# Minibinder design against SecB

The target was the preprotein translocase subunit SecB from Burkholderiales.

Target sequence: MQPSPLQLLQCCFESVNVVAVPDFDNSQRDSSFVFNPTGMEMSSETAVQDLGGDKEWCDYAIRLVVGFEPKQPNATPYRGQLALQGMVRMHGAKTLLERKQLAVVNGVSLMYGVARDMVCTLTSRGVHGQMLLPTLNFRSLAESVALDDAQAPPAAELKDKPKPAAKARKKTKT

Starting binder: NERLWFFSKAPNPRMRELQERIRELARRRREARRAGDEERFDRLLQMLWRVAQQMFRELEGFEWERRR

The predicted pose of the binder on its target:
Amino acid sequence: MQPSPLQLLQCCFESVNVVAVPDFDNSQRDSSFVFNPTGMEMSSETAVQDLGGDKEWCDYAIRLVVGFEPKQPNATPYRGQLALQGMVRMHGAKTLLERKQLAVVNGVSLMYGVARDMVCTLTSRGVHGQMLLPTLNFRSLAESVALDDAQAPPAAELKDKPKPAAKARKKTKT
Amino acid sequence: NERLWFFSKAPNPRMRELQERIRELARRRREARRAGDEERFDRLLQMLWRVAQQMFRELEGFEWERRR
Repeated sequence: MQPSPLQLLQCCFESVNVVAVPDFDNSQRDSSFVFNPTGMEMSSETAVQDLGGDKEWCDYAIRLVVGFEPKQPNATPYRGQLALQGMVRMHGAKTLLERKQLAVVNGVSLMYGVARDMVCTLTSRGVHGQMLLPTLNFRSLAESVALDDAQAPPAAELKDKPKPAAKARKKTKT
Repeated sequence: NERLWFFSKAPNPRMRELQERIRELARRRREARRAGDEERFDRLLQMLWRVAQQMFRELEGFEWERRR
């Protein structure tokens, strides 16, 4: 078995808020642990910071905020919000844009899995019983990454000004 | 339901300053890798991580949750 070209280097909770909905109708509990997603409004917000790399890999810092709330009063057993900060490293891909897309889409998916596990663990002893958040499709982030990339200045313009090679000395860094 | 991206944007001078620090640290990190200096490579990654966390705090305090 080989490790993935994407690695989750950091994942930590910035905040965790999960609250039992007081008047939840317990007749909903005769089904599986998986909650009916039609009664729950899911939200997510993603911020991504490129930390640099080279032609073979790149690191990204990601902040993920996931919210879940009842669409109607008392329609879900719990409501809440979790904020996570993480770092991923992505190797390879056919293009630099594809590498970034894979890093963000799959990185957010991994971090959401951590959030799902926290909610599952916290609710395991909750007054309405255990709740497992639904899986989410983050593939729409790939288009968002492409749109942002198309609007960004070229990486050479943002990254640095090339050092003059007039004396052929190598660059010095600390 | 909305997603916020700022890969290429710095909506204020403070965030622009942080972006420039990230670019400088990333340059130094590539040079450490070329030199085979693994300790410096790892230290610079930790510094990059801390600056990224500052960036996230600036964004959080700015507009993120008040838009709706």

All structures and outcomes described here were computed, and none was measured in an experiment.

1. The first design combined F7→M and E63→R, both in binder loops. F7 had rested against target V48, while E63 had no stable partner. It scored level with the start, which remained the working design. M7 touched target V48 and Q49 and made a backbone hydrogen bond with V48. The new arginine formed a salt bridge with target E45 but sat near target R63, so attraction and repulsion may have cancelled.

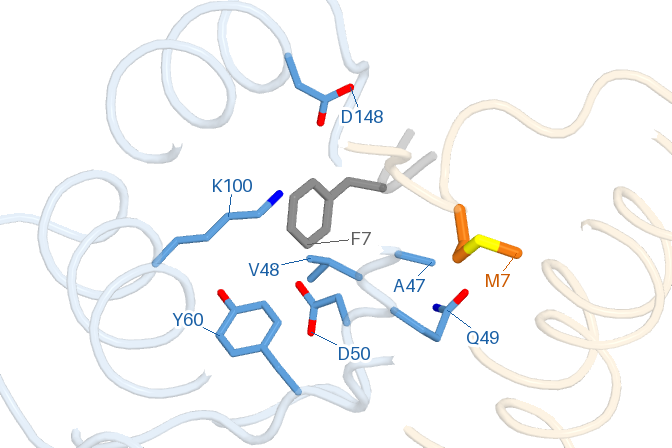
F7→M near target V48 and Q49, with the old side chain gray, the new one orange and target residues blue. Dashes in these pictures mark polar contacts in a single prediction; a bond that most other predictions lack is treated as absent in the text.

2. N1→S changed the binder's first residue, which had grazed target E41 through S44, and W5→Y changed a strand residue lying against target S144 and V145. Predicted affinity held steady, and neither swap was kept. S1 hydrogen-bonded to target M42 and S44, and Y5 to target T46 and V48. These bonds joined backbone to backbone, so they probably depended little on the side chains.

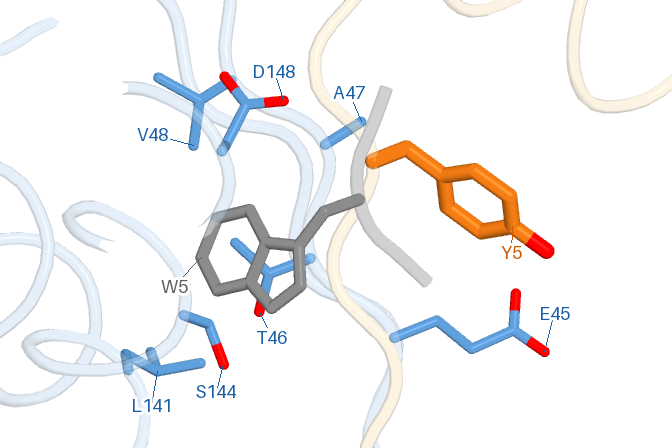
W5→Y with target T46, A47, V48 and S144.

3. F7→M was paired with I22→V in the binder's first helix. The old residues had touched target V48 and Q49, respectively. The result was about even, leaving the working design as it was. M7 repeated its backbone bond, while the shorter V22 only brushed target Q49 and D50. That loss was either minor or offset elsewhere, perhaps by a new salt bridge from binder K9 to target D148.

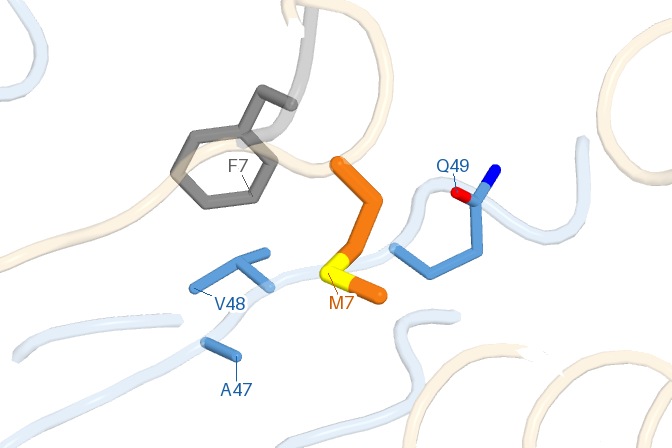
F7→M beside target A47, V48 and Q49, with the old binder overlaid on the new pose.

4. Q53→H and F56→I altered the binder's second helix. Q53 had hydrogen-bonded to target Q85, and F56 had covered target A47, A61, I62, R63 and Q85. Predicted affinity fell, and the pair was dropped. The binder shifted, with I56 reaching only target A47 and R63 and H53 taking over much of the old patch. Binder W49 also lost target A61. Histidine may have been a poor substitute for the phenyl ring there, though neither swap was tested alone.

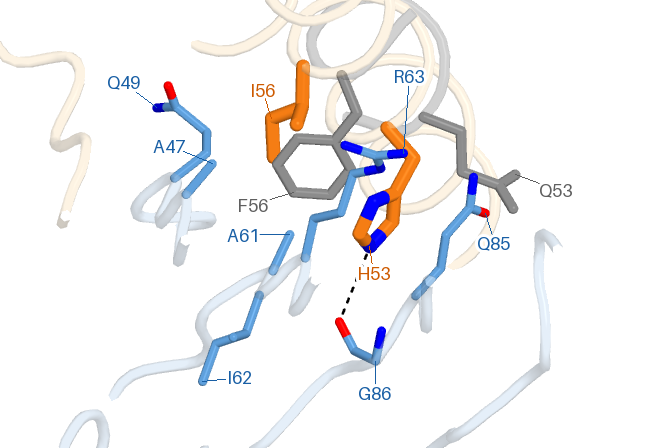
Q53→H and F56→I among target A47, A61, R63 and Q85.

5. F7→M, at the contact with target V48, came with W64→P, which removed a loop tryptophan lying against target E45 and V65. The design scored about the same and was set aside. M7 behaved as before, and P64 found no lasting partner, suggesting that the tryptophan contributed little.

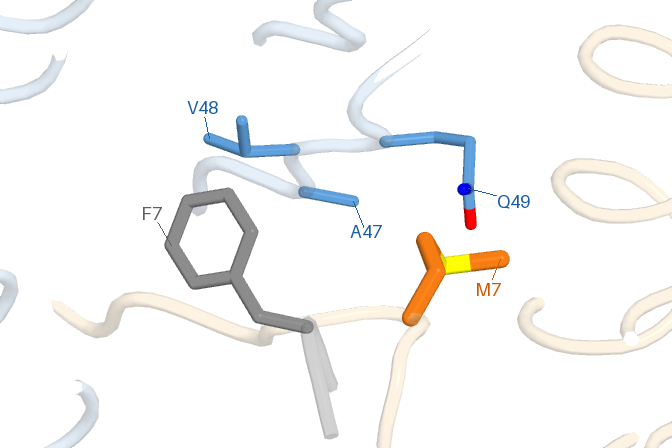
F7→M with target A47, V48 and Q49, the old binder superimposed on the new pose.

6. A26→K in the first helix and M55→Q in the second replaced residues that had only skimmed the target, A26 at L51 and G52, and M55 at Q49. Predicted affinity rose, and this became the working design. K26 formed a salt bridge with target D50 and lay along L51, while Q55 hydrogen-bonded to target Q49. The pose shifted, and binder R29 gained bonds to the backbone of target L51 and G52. Turning glancing contacts into matched polar ones probably helped, although the credit could not be divided.

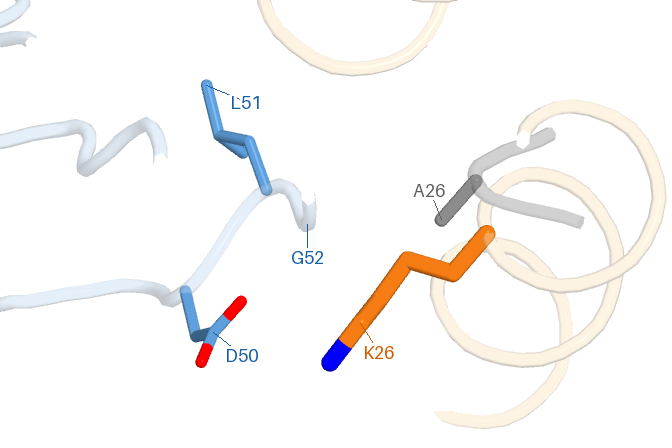
A26→K beside target D50, L51 and G52.

7. K26→R changed the new partner of target D50, and E60→Q removed a second-helix negative charge near target E14. The pair was expected to make little difference and was not adopted. R26 preserved the salt bridge, as a similarly charged residue might. Q60 hydrogen-bonded to target E14, but relieving that repulsion brought no evident net gain.

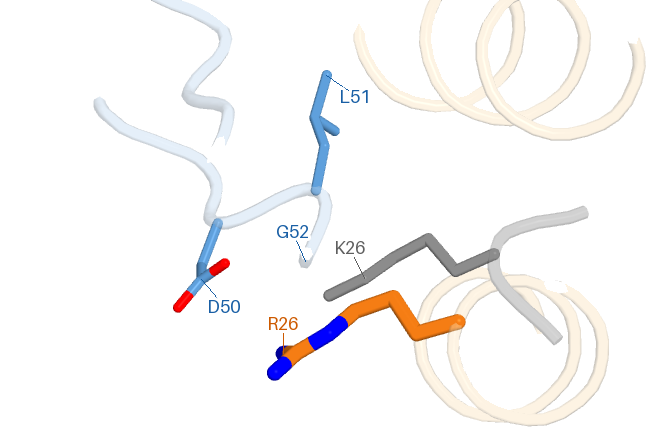
K26→R beside target D50, L51 and G52.

8. Next came R29→M and L45→K, one in each helix. R29 had bonded to the backbone of target L51 and G52 and paired with D59, despite lying near R89. L45 had nestled against target L51, D59 and M87. This scored below the working design and was discarded. M29 hardly reached target L51, and K45 took up a salt bridge with target D59 but lost the leucine's packing. Moving the charge apparently could not replace the lost hydrogen bonds and nonpolar contacts.

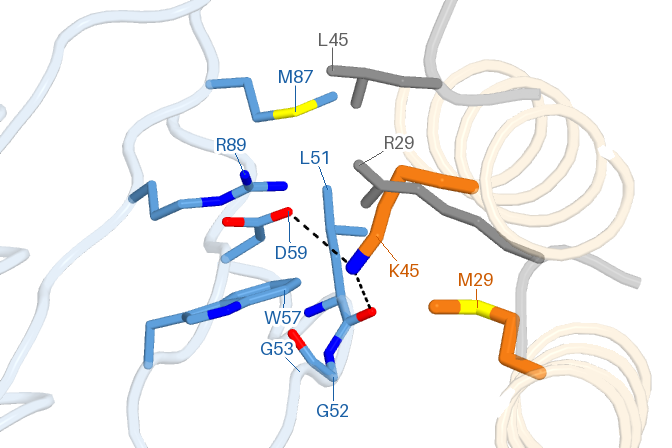
R29→M and L45→K among target L51, G52, D59 and M87.

9. N1→D and A52→R each introduced a charge. N1 had contacted target E41, S43 and S44, and A52, in the second helix, had sat against target Q49. Predicted affinity fell sharply, and both swaps were dropped. The binder could not be placed reliably, leaving no contacts to interpret. Arginine may have been too large for the alanine's space, or aspartate may have been repelled by target E41.

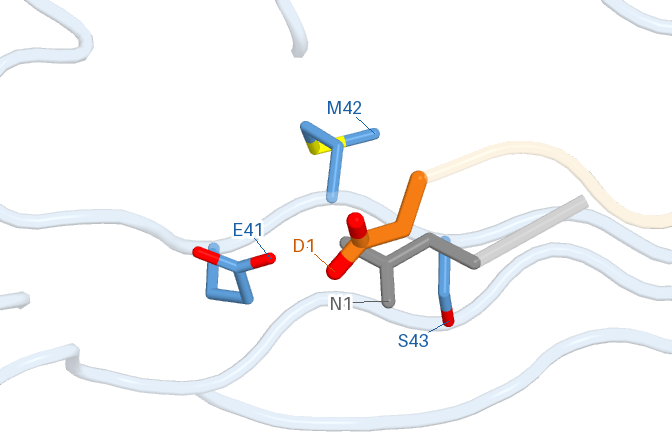
N1→D with target E41, M42 and S43.

10. F6→W enlarged a loop residue touching target V145 and D148, while A52→D changed the alanine facing target Q49. The design scored far below the working design and was abandoned. Again no dependable pose emerged. Large losses with either charge at position 52 suggested a need for a small, uncharged residue, although the accompanying swaps could have contributed.

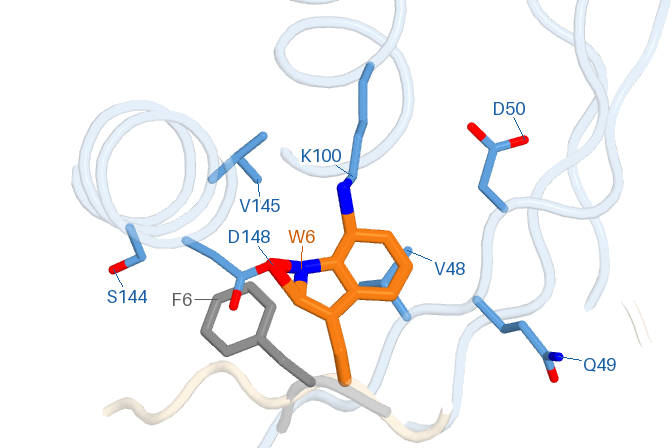
F6→W with target V48, K100, V145 and D148.

11. E2→R and F6→K added positive charge in and beside the binder's strand. E2 had hydrogen-bonded to target S140 and touched L141, and F6 had met target V145 and D148. Predicted affinity was essentially unchanged, so the working design stood. R2 bonded to the backbone of target N137, while K6 lay against target D148 and bonded to Q151. The new polar contacts may have compensated for those lost.

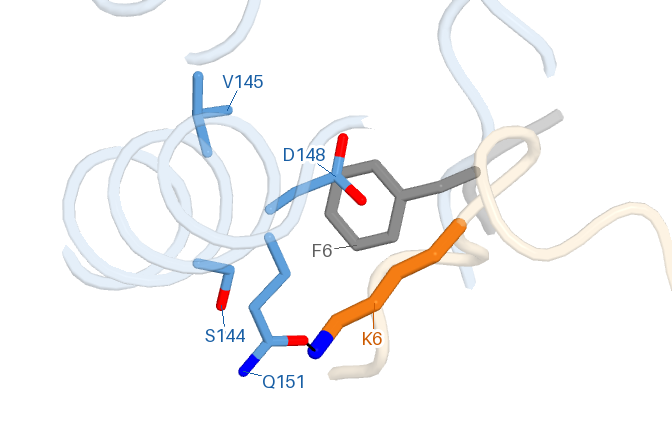
F6→K near target V145, D148 and Q151.

12. R3→Y and R29→Y replaced two arginines. R3, in the strand, had formed a salt bridge with target E45, and R29 had held target D59 and the backbone of L51 and G52. The pair was expected to hurt and was not kept. Y3 retained the backbone pairing with target S44 and T46, and Y29 touched target G52 and hydrogen-bonded to D59, but both salt bridges vanished. Together with design 8, this pointed to a preference for arginine at 29, without isolating it.

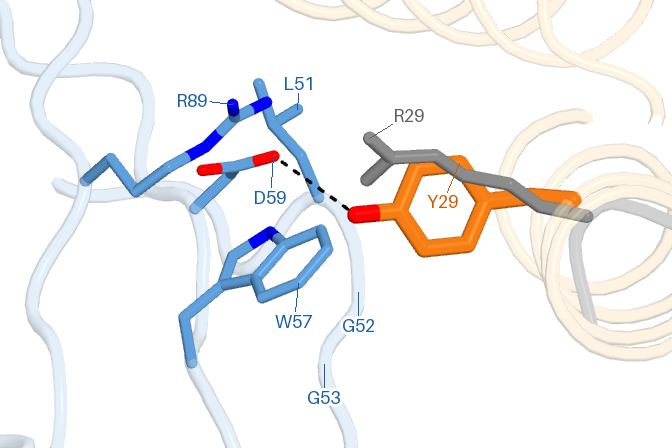
R29→Y among target L51, G52, W57 and D59.

13. L4→I reshaped a strand residue lying against target T46, L141 and S144, and K9→N changed a loop residue with no persistent contact. This design scored above the working design and replaced it. I4 still touched target T46 and L141, and N9 had no regular partner, so the contacts did not explain the gain. Isoleucine's preference for strands was one possible reason.

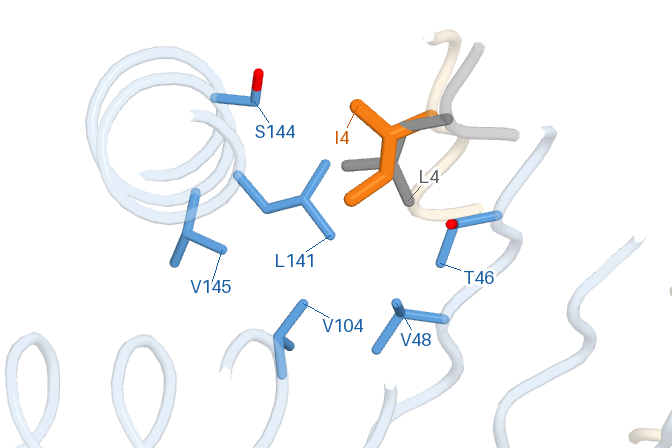
L4→I among target T46, L141 and S144.

14. W5→Y returned alongside I22→A. In the working design, W5 had paired with the backbone of target T46 and V48 and touched A47, while I22 had leaned on target Q49. Predicted affinity fell, and the swaps were left behind. Y5 kept the tryptophan's contacts, but A22 scarcely reached target Q49. Binder Q55 also lost its packing there, and binder K26 its salt bridge with target D50. Since tyrosine had been tolerated in design 2, shortening residue 22 beyond valine was the likelier cause.

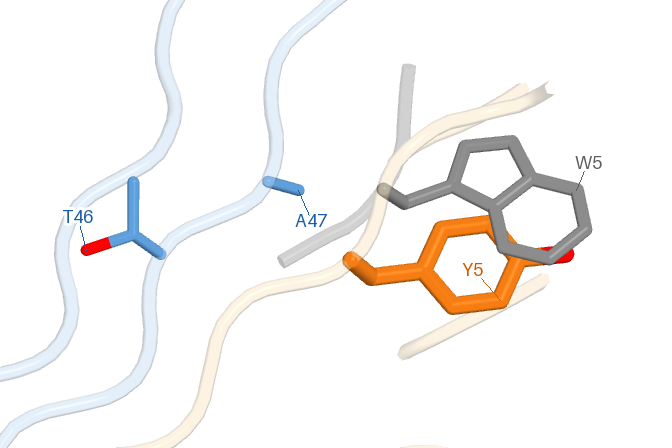
W5→Y beside target T46 and A47.

15. E2→Q neutralized the strand residue contacting target S140 and L141, and R57→A trimmed a second-helix residue with no consistent partner. The pair was expected neither to help nor to hurt, and was not carried forward. Q2 kept the same contacts and A57 gained none, suggesting that neither charge was essential.

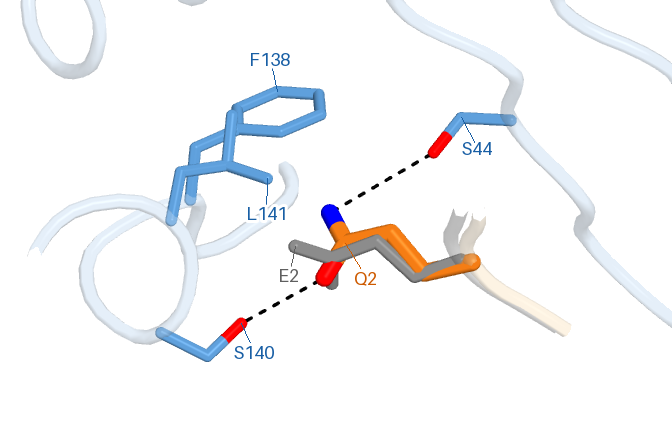
E2→Q near target S140 and L141.

Design 13 was the best overall. It carried L4→I, K9→N, A26→K and M55→Q, scored above the start and had a confidently predicted interface.

Final binder: NERIWFFSNAPNPRMRELQERIRELKRRRREARRAGDEERFDRLLQMLWRVAQQQFRELEGFEWERRR

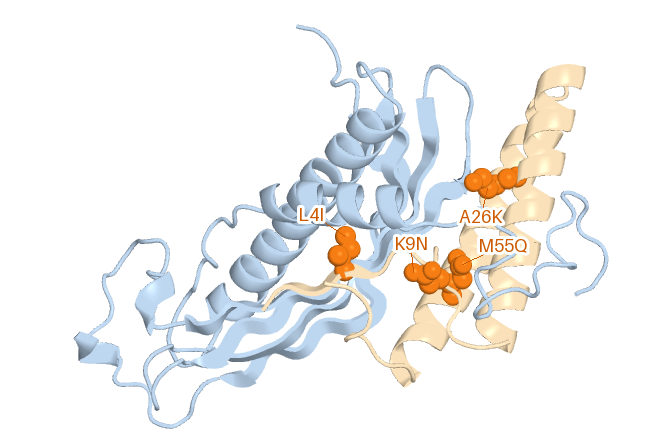
The final complex, with the target pale blue, the binder pale orange and side chains that differ from the start as orange spheres.

The predictions favored a binder whose N-terminal strand paired with the backbone of target S44, T46 and V48, with a nonpolar residue such as I4 facing target L141. In the first helix, they favored isoleucine or valine at 22 near target Q49, lysine or arginine at 26 for target D50, and arginine at 29 for target D59 and the nearby backbone. In the second, they favored nonpolar L45, small A52, hydrogen-bonding Q53 and Q55, and aromatic F56. Binder W49, never varied, shared the surface around target A61 and Q85 with F56.

Binder positions 2, 7, 57, 60, 63 and 64 tolerated the swaps tried. With the caution that every swap came in a pair, the predictions argued against alanine at 22, removing R29, and replacing Q53 and F56 together, and most strongly against a charged residue at 52.